Substitutions in a minibinder against a tripartite tricarboxylate transporter family receptor

The target was a tripartite tricarboxylate transporter family receptor from Burkholderiales.

Target sequence: MKKTILGASLALASLGAAAETFPSQPMTLIVPYTAGGSSDALARALGKAIAKNTGASIVVENRPGGSTVIGAQALLGKPADGYTVMLTAASFVINPYLLNQLPYDSVKDFQPVAQLATNPHVLVVGPKVPAGDLKAFLAWAREQGDKATFSSFGNGSSGHLGFEMLKKQAGLAMMHVPYKGSAPATMAVLSGEVDATLGDVGVVAPHIQAGKLRALAVAGNARTPALPDVPTFAEAGLPGFESQTWMGLLTRACSA

Starting binder sequence: SKLEKLAKYGRKFLKKNPDKFDDEFEQFIEQYFIIAASKKPIEYIEIRIKILKEMKNNGELDDEDFEIFVDFFKDGNEKEVEKILKELQ

The predicted pose of the binder on its target:
Amino acid sequence: MKKTILGASLALASLGAAAETFPSQPMTLIVPYTAGGSSDALARALGKAIAKNTGASIVVENRPGGSTVIGAQALLGKPADGYTVMLTAASFVINPYLLNQLPYDSVKDFQPVAQLATNPHVLVVGPKVPAGDLKAFLAWAREQGDKATFSSFGNGSSGHLGFEMLKKQAGLAMMHVPYKGSAPATMAVLSGEVDATLGDVGVVAPHIQAGKLRALAVAGNARTPALPDVPTFAEAGLPGFESQTWMGLLTRACSA
Amino acid sequence: SKLEKLAKYGRKFLKKNPDKFDDEFEQFIEQYFIIAASKKPIEYIEIRIKILKEMKNNGELDDEDFEIFVDFFKDGNEKEVEKILKELQ
């Protein structure tokens, strides 16, 4: 099993295996982005999964600014004991090239948690869509043409790009309806205002678990631990389609 | 290297738009890495350029910022990107 969230959980369990009773105190997950976005939702889903698996309380702390620099500095102000981690993205990798001066060494001052996570999108459908699996959805959507709709959290968002790629690969003509954020885009599917979305796992998972949204496929190369019963697009009959972002977890390096 | 070229275009964009660093530009960087790792990068680039053109036409993106983002995708794909742009005129 190569699930993104499971991989992060295993890495944290490995840290605990070196300690007497890890975790034995609250953990902090620094999110270097504003609250309410897709990264924040992933962090909160991750924290919930870690708490369920370990019994630890997880505090999510938003530290936006400076393309993750503010969050990274906040992490470096914490003890190097494994109780503080930071969620970051591709910008952490590019920052040494993008910024003239970093107040830290991206390689020496941080330690990646055992594997980097990916953040796949999930195809979810609303109450009026008469499809129980991906194959049925694609047939229905193809028949509907541009009368079928999908939401995204904005023009140019990763979900918008991903759904347009799905349309191209599967021969769909669904109409895009942009919203201002992941929450309103998801609520539009819940209410039946639009038919589908390619949503962020952290935003859609609670609604799927409550039975309010139907998830048809995960757009990663492996299932996500947050939704273990939801197949990948490949398992569901559309191999070669992926729509996911890169996310990483960092902790402060001990030798610093 | 490709990261140094990406950073060069990113610095141009951010000089003009310093308030967009933590949200919009970060998402664009993530999408660039997704496209670069794709087995079908030209299809992704075509769709992204169409979306960028739409954003320019509706006032969400000005001409200079459009050219900065399009130049990210031209590296190694100049012939294909020029064809896409001509088809969108």
């Amino acid at each position: 099993m190569k699930k993104t969230i499971l991989g992060a959980s295993l890495a944290l369990a490995s840290l605990g295996a070196a300690a007497e009773t890890f975790p034995s105190q609250p953990m902090t997950l620094i999110v270097p982005y504003t609250a309410g976005g897709s990264s924040d939702a992933l962090a909160r889903a991750l924290g919930k999964a870690i708490a369920k698996n370990t019994g630890a309380s997880i505090v999510v702390e938003n530290r936006p600014g400076g393309s993750t620099v503010i969050g990274a500095q906040a992490l470096l102000g914490k003890p190097a004991d494994g109780y503080t981690v930071m969620l970051t993205a591709a910008s952490f990798v590019i920052n040494p090239y993008l910024l003239n001066q970093l107040p830290y060494d991206s390689v020496k001052d941080f330690q990646p948690v055992a594997q980097l996570a990916t953040n796949p999108h999930v195809l979810v459908v609303g109450p009026k869509v008469p499809a129980g699996d991906l194959k049925a959805f694609l047939a229905w959507a193809r028949e509907q043409g541009d009368k079928a709709t999908f939401s995204s959290f904005g023009n140019g968002s990763s979900g918008h790009l991903g759904f347009e790629m799905l349309k191209k690969q599967a021969g769909l003509a669904m109409m895009h309806v942009p919203y201002k954020g992941s929450a309103p885009a998801t609520m539009a599917v819940l209410s039946g205002e639009v038919d589908a979305t390619l949503g962020d796992v952290g935003v859609v998972a609670p609604h799927i678990q409550a039975g309010k949204l139907r998830a048809l496929a995960v757009a990663g190369n492996a299932r996500t631990p947050a939704l273990p019963d939801v197949p990948t697009f490949a398992e569901a009959g559309l191999p070669g389609f992926e729509s996911q972002t890169w996310m990483g977890l960092l902790t402060r390096a001990c030798s610093a | 290297s490709k990261l140094e070229k990406l950073a060069k275009y990113g610095r141009k964009f951010l000089k003009k738009n310093p308030d967009k660093f933590d949200d919009e530009f970060e998402q664009f960087i993530e999408q660039y890495f997704i496209i670069a790792a794709s087995k079908k990068p030209i299809e992704y680039i075509e769709i992204r350029i169409k979306i960028l053109k739409e954003m320019k036409n509706n006032g969400e993106l000005d001409d200079e910022d459009f050219e900065i983002f399009v130049d990210f995708f031209k590296d190694g794909n100049e012939k294909e990107v020029e064809k896409i742009l001509k088809e969108l005129q």

All structures were computed models of the binder with its target, and all binding outcomes were predicted from them rather than measured.

In trial 1, R11V/M55D worsened predicted binding, and the starting binder remained the working design. R11, in the binder's first helix, had hydrogen-bonded to the backbone of target Y97 and rested on target L98, while M55, in the third helix, had touched target N155. The variant could not be placed reliably on the target. Valine cannot make a side-chain hydrogen bond and aspartate is costly to shield from water, so either substitution could have been responsible.

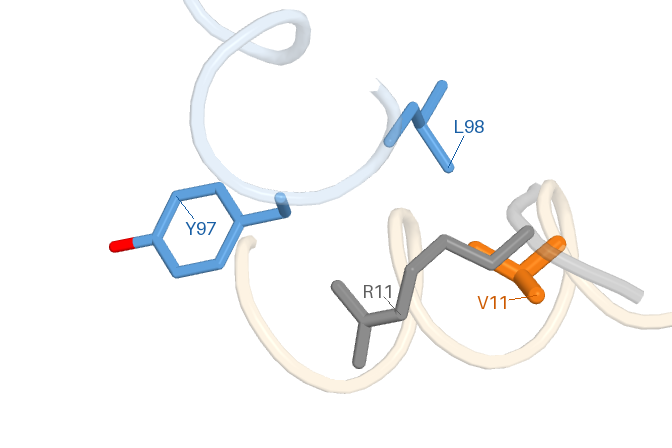
R11V beside target Y97 and L98, with the old side chain in gray, the new one in orange and target residues in blue. Dashes in these pictures mark polar contacts in a single prediction; the discussion ignores those that don't recur across predictions.

In trial 2, A7K/F25L was predicted to fall behind the working design. Binder A7 had sat against target Y97 and L98, and F25, in the second helix, had also met L98. No dependable complex emerged. Lysine may have been too large for the space around alanine, or leucine may have covered L98 less well than the aromatic ring.

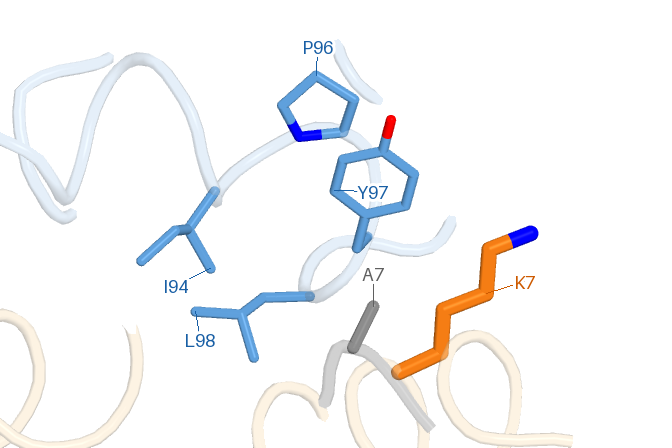
A7K with target I94, P96, Y97 and L98.

Trial 3, L6Y/R48Y, gave a stronger predicted binder and was carried forward. In the third helix, R48 had hydrogen-bonded to the backbone of target G156. Y48 gave up that bond but lay against both G156 and target L161, whose nonpolar side chain plausibly suited a ring. In the first helix, Y6 lost the contact that leucine had made with target I94. Elsewhere, binder F33 reached I94 and binder I51 reached target E164. The contributions of the two substitutions were not separated.

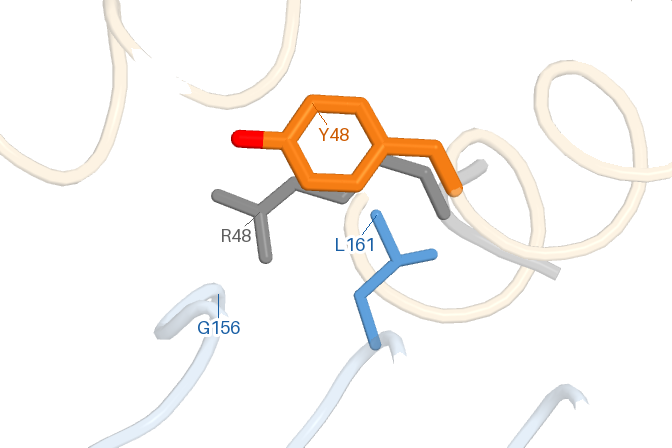
R48Y with target G156 and L161.

In trial 4, E26Q/Q27L lowered the binder's modelled affinity. These neighbors in the second helix had touched target S91 and F153, respectively. The pair removed a charge and made a polar position nonpolar, but the variant's placement was too uncertain to show which mattered.

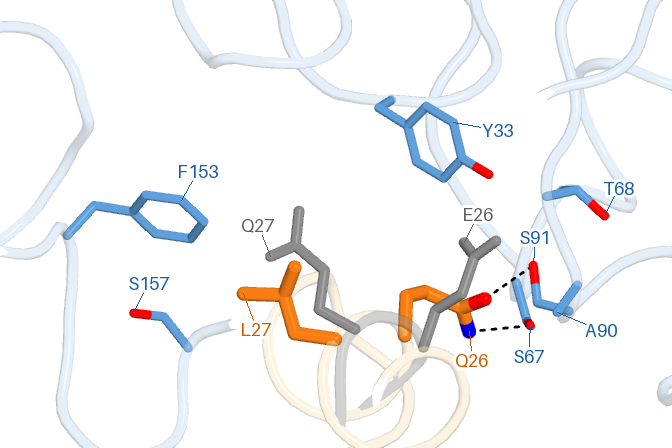
E26Q/Q27L with target Y33, S67, T68, A90, S91, F153 and S157.

With L3F/Q31E, in trial 5, the binder was expected to hold the target far less tightly. Binder L3 had leaned on target Y97, and Q31, in the second helix, on target S157, S158 and L161. No reliable binding arrangement was found. A charge beside L161 or a bulkier side chain beside Y97 could each have been unfavorable.

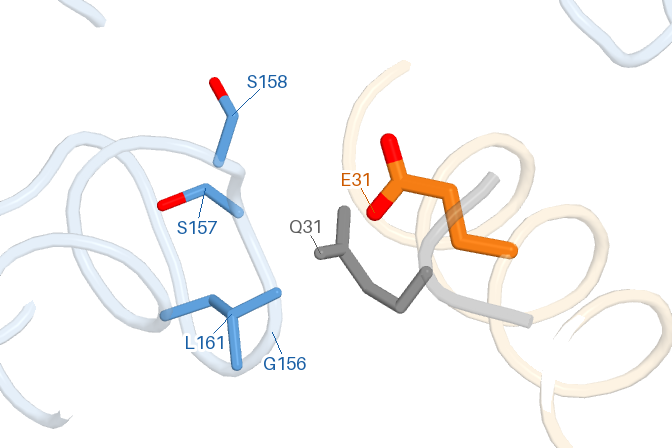
Q31E with target G156, S157, S158 and L161.

In trial 6, L14M/E43I worsened predicted binding sharply. L14, in the first helix, had only grazed target L98, and E43, in the third, had rested on target M165. The variant had no well-defined position on the target, and these modest earlier contacts did not explain so large a loss.

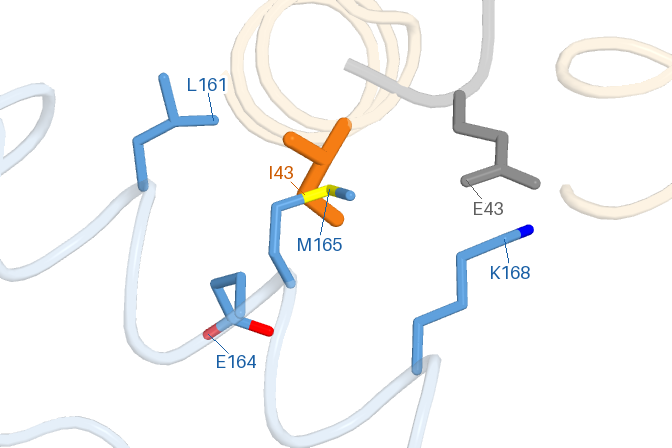
E43I, laid onto the earlier design's pose, with target L161, E164, M165 and K168.

In trial 7, Q31N/K40N came out ahead in the predictions and became the working design. The shorter amide of N31 kept the contact with target L161, left target S157 and S158, and hydrogen-bonded to the backbone of target G156. In a binder loop, K40 had lacked a stable partner, whereas N40 bonded to the backbone of target G240. Binder D22 and Q27 also gained bonds to the target backbone, at S67 and G156, respectively. Loops often leave backbone groups available to polar side chains, which probably helped this pair.

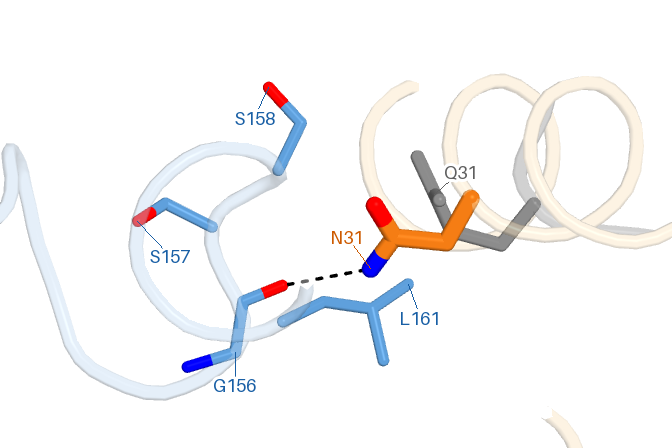
Q31N with target G156, S157, S158 and L161.

Trial 8, E4R/E43Y, produced a weaker predicted binder. E4, in the first helix, had brushed target Y97, while R4 found no lasting contact. Binder E43 had touched target M165 and K168, but Y43 kept only K168. The bonds from binder Q27 and N40 to the target backbone also disappeared. Their loss, or the removal of a negative charge near K168, may have accounted for the decline.

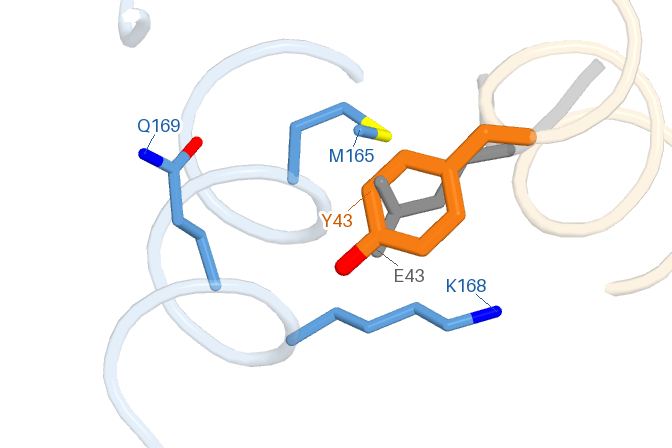
E43Y with target M165, K168 and Q169.

In trial 9, G10A/E46A left modelled affinity about the same and was not retained. Position 10, in the first helix, only skimmed target L98 as either glycine or alanine. In the third helix, A46 lost the salt bridge that E46 had formed with target K168. That bridge appeared dispensable, unless a benefit from A10 masked its loss.

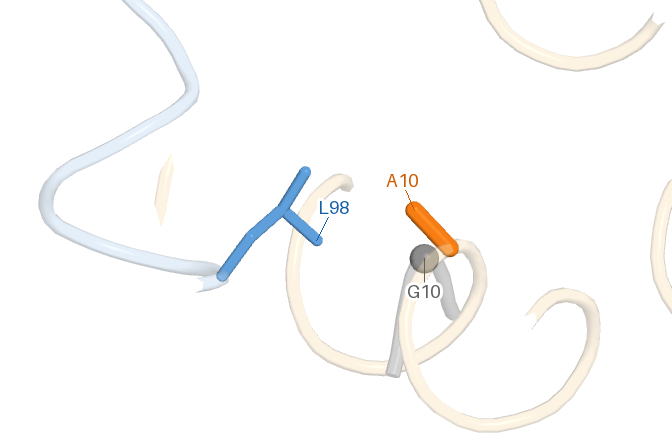
G10A with target L98.

With Y6L/A7G, in trial 10, the binder was predicted to bind far more tightly, and both substitutions were kept. Restoring L6 recovered the contact with target I94 that tyrosine had lacked. Binder A7 had pressed against target Y97 and L98, whereas G7 only lightly touched these and I94. Removing the methyl group may have let the first helix settle more favorably while leucine supplied nonpolar contact, though neither change was tested alone. Elsewhere, binder E30 gained a hydrogen bond to target S158, binder Q27 lost its bond to target G156, and binder I29 lost contact with I94.

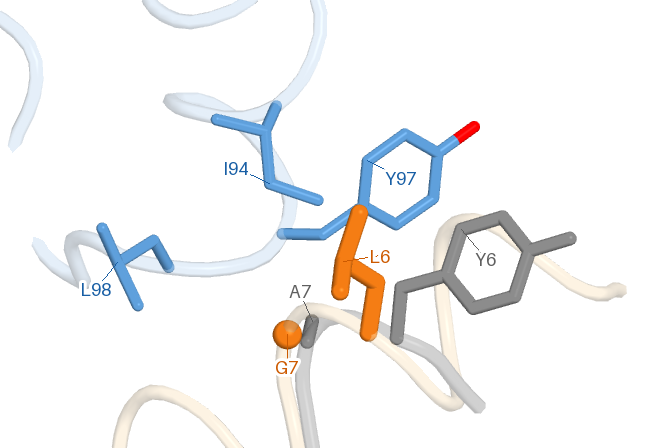
Y6L/A7G with target I94, Y97 and L98.

In trial 11, K39I/E43R greatly worsened computed binding. Binder loop residue K39 had formed a salt bridge with target E242, and binder E43 had lain against target M165 and K168. The complex could not be modelled with confidence. Electrostatics offered a plausible reason, since isoleucine cannot pair with E242 and arginine would bring a positive charge near K168.

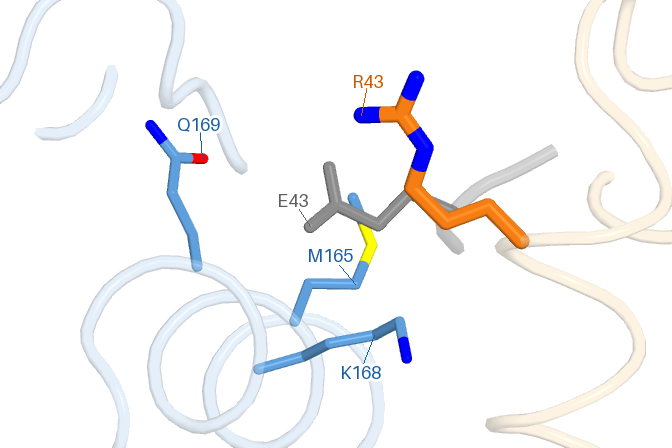
E43R with target M165, K168 and Q169.

In trial 12, L3Y/Y48W was predicted to fall far behind the working design. Binder Y3 kept leucine's contacts with target I94 and Y97 and added V93, while W48 kept target L161 and added G156. Binder I29 regained target I94, and binder Q27 exchanged its contact with G156 for a bond to the backbone of target S158, but binder N40 lost target M165. The added contacts did not explain the result, although the larger rings may have disturbed the overall fit.

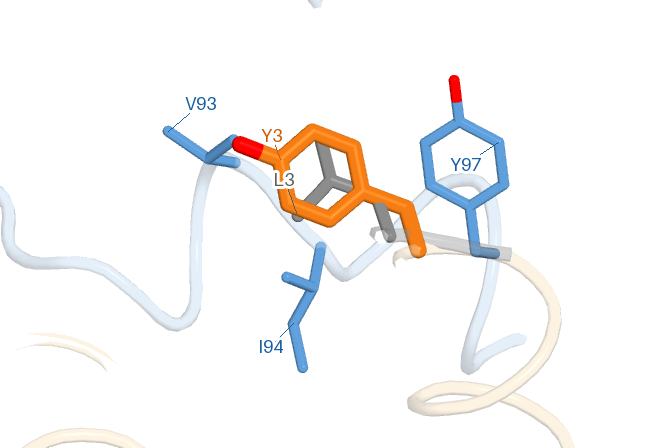
L3Y with target V93, I94 and Y97.

Trial 13, R11W/Y48I, yielded a much weaker predicted binder. W11 rested on target L99, having lost arginine's bond to the target Y97 backbone and its contact with L98. Binder I48 scarcely reached target L161, which tyrosine had covered. Binder I29 regained target I94, but binder I34, K39 and N40 lost their interactions with target T245, E242 and M165, respectively. Weaker anchoring at either substituted position could have contributed.

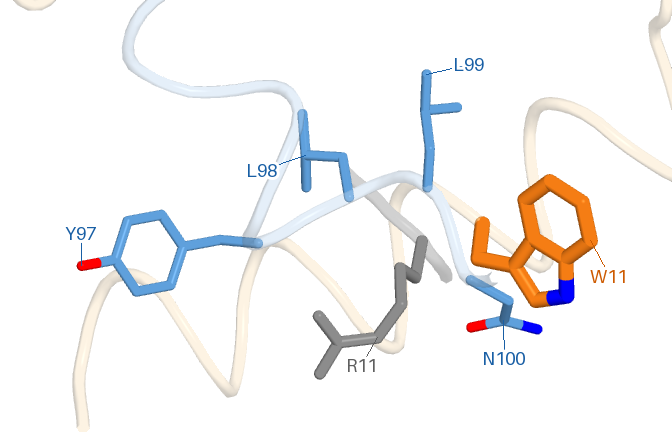
R11W with target Y97, L98, L99 and N100.

In trial 14, E4K/R11I reduced modelled affinity by a large margin. Binder K4 made only glancing contact with target Y97, where E4 had by now been seated. I11 still touched target L98 but could not bond to the Y97 backbone. Binder E30 left target S158 for the backbone of W246, and binder I34 lost target T245. Together with the valine and tryptophan variants, this suggested that nonpolar contact could not replace the hydrogen bond of R11, although each carried a second substitution.

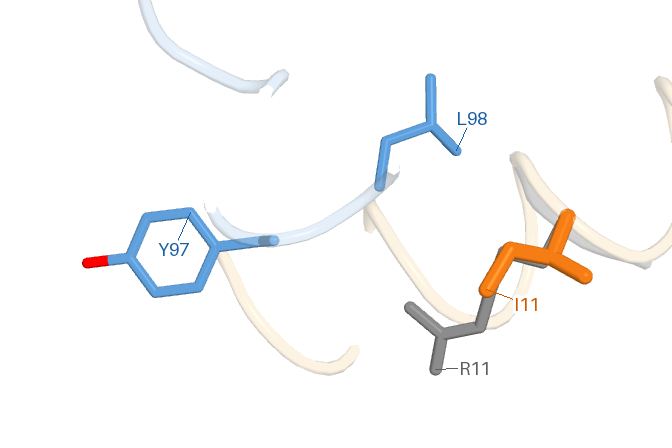
R11I with target Y97 and L98.

With Q27K/Y44L, in trial 15, the binder was expected to bind less tightly. K27 kept the contacts with target G156 and S157 and added a bond to the N155 backbone. In the third helix, L44 still met target L161 and M165 but lacked tyrosine's bond to the backbone of target E242. Binder E43 gained a salt bridge with target K168, while binder E30 lost its bond to target S158, binder K39 its bridge to E242, and binder I34 its contact with target T245. The losses apparently outweighed the gains.

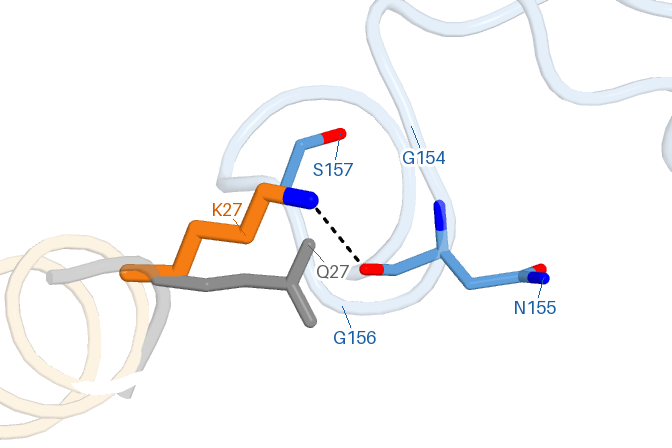
Q27K with target G154, N155, G156 and S157.

The best design was that of trial 10, which carried A7G/Q31N/K40N/R48Y relative to the start. It was predicted to bind far better than the starting binder, and its interface was modelled with confidence.

Final binder sequence: SKLEKLGKYGRKFLKKNPDKFDDEFEQFIENYFIIAASKNPIEYIEIYIKILKEMKNNGELDDEDFEIFVDFFKDGNEKEVEKILKELQ

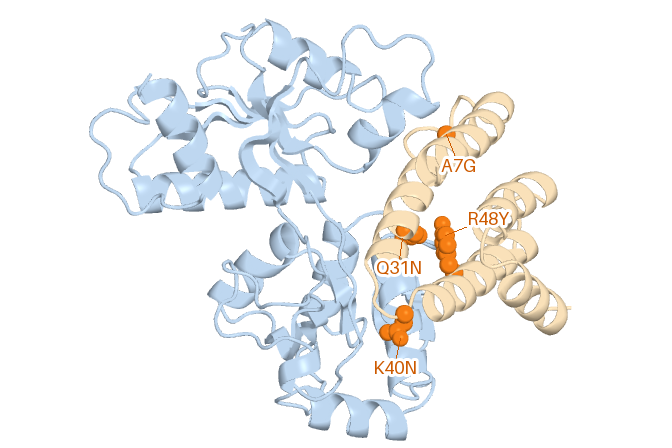
The final complex, with the target in pale blue, the binder in pale orange and the side chains that differ from the start as orange spheres.

Because substitutions came in pairs, preferences at single positions remained inferences. Against target I94, Y97 and L98, the predictions favored a binder with leucines at 3 and 6, glycine at 7 and arginine at 11 to reach the backbone, supported by F21 and F25. Against target L161 and M165, they favored tyrosines at 44 and 48, alongside I47 and I51, with Y44 also bonding to the target E242 backbone. Short amides at binder positions 31 and 40 suited the target backbone at G156 and G240, while binder E30 and K39 paired with target S158 and E242. The salt bridge from binder E46 seemed optional. The predictions disfavored designs with aromatic residues at 3, positive charges at 4 or 7, nonpolar residues at 11, glutamate at 31, leucine at 44, tryptophan or isoleucine at 48, or any of the tested replacements for Q27, K39 and E43.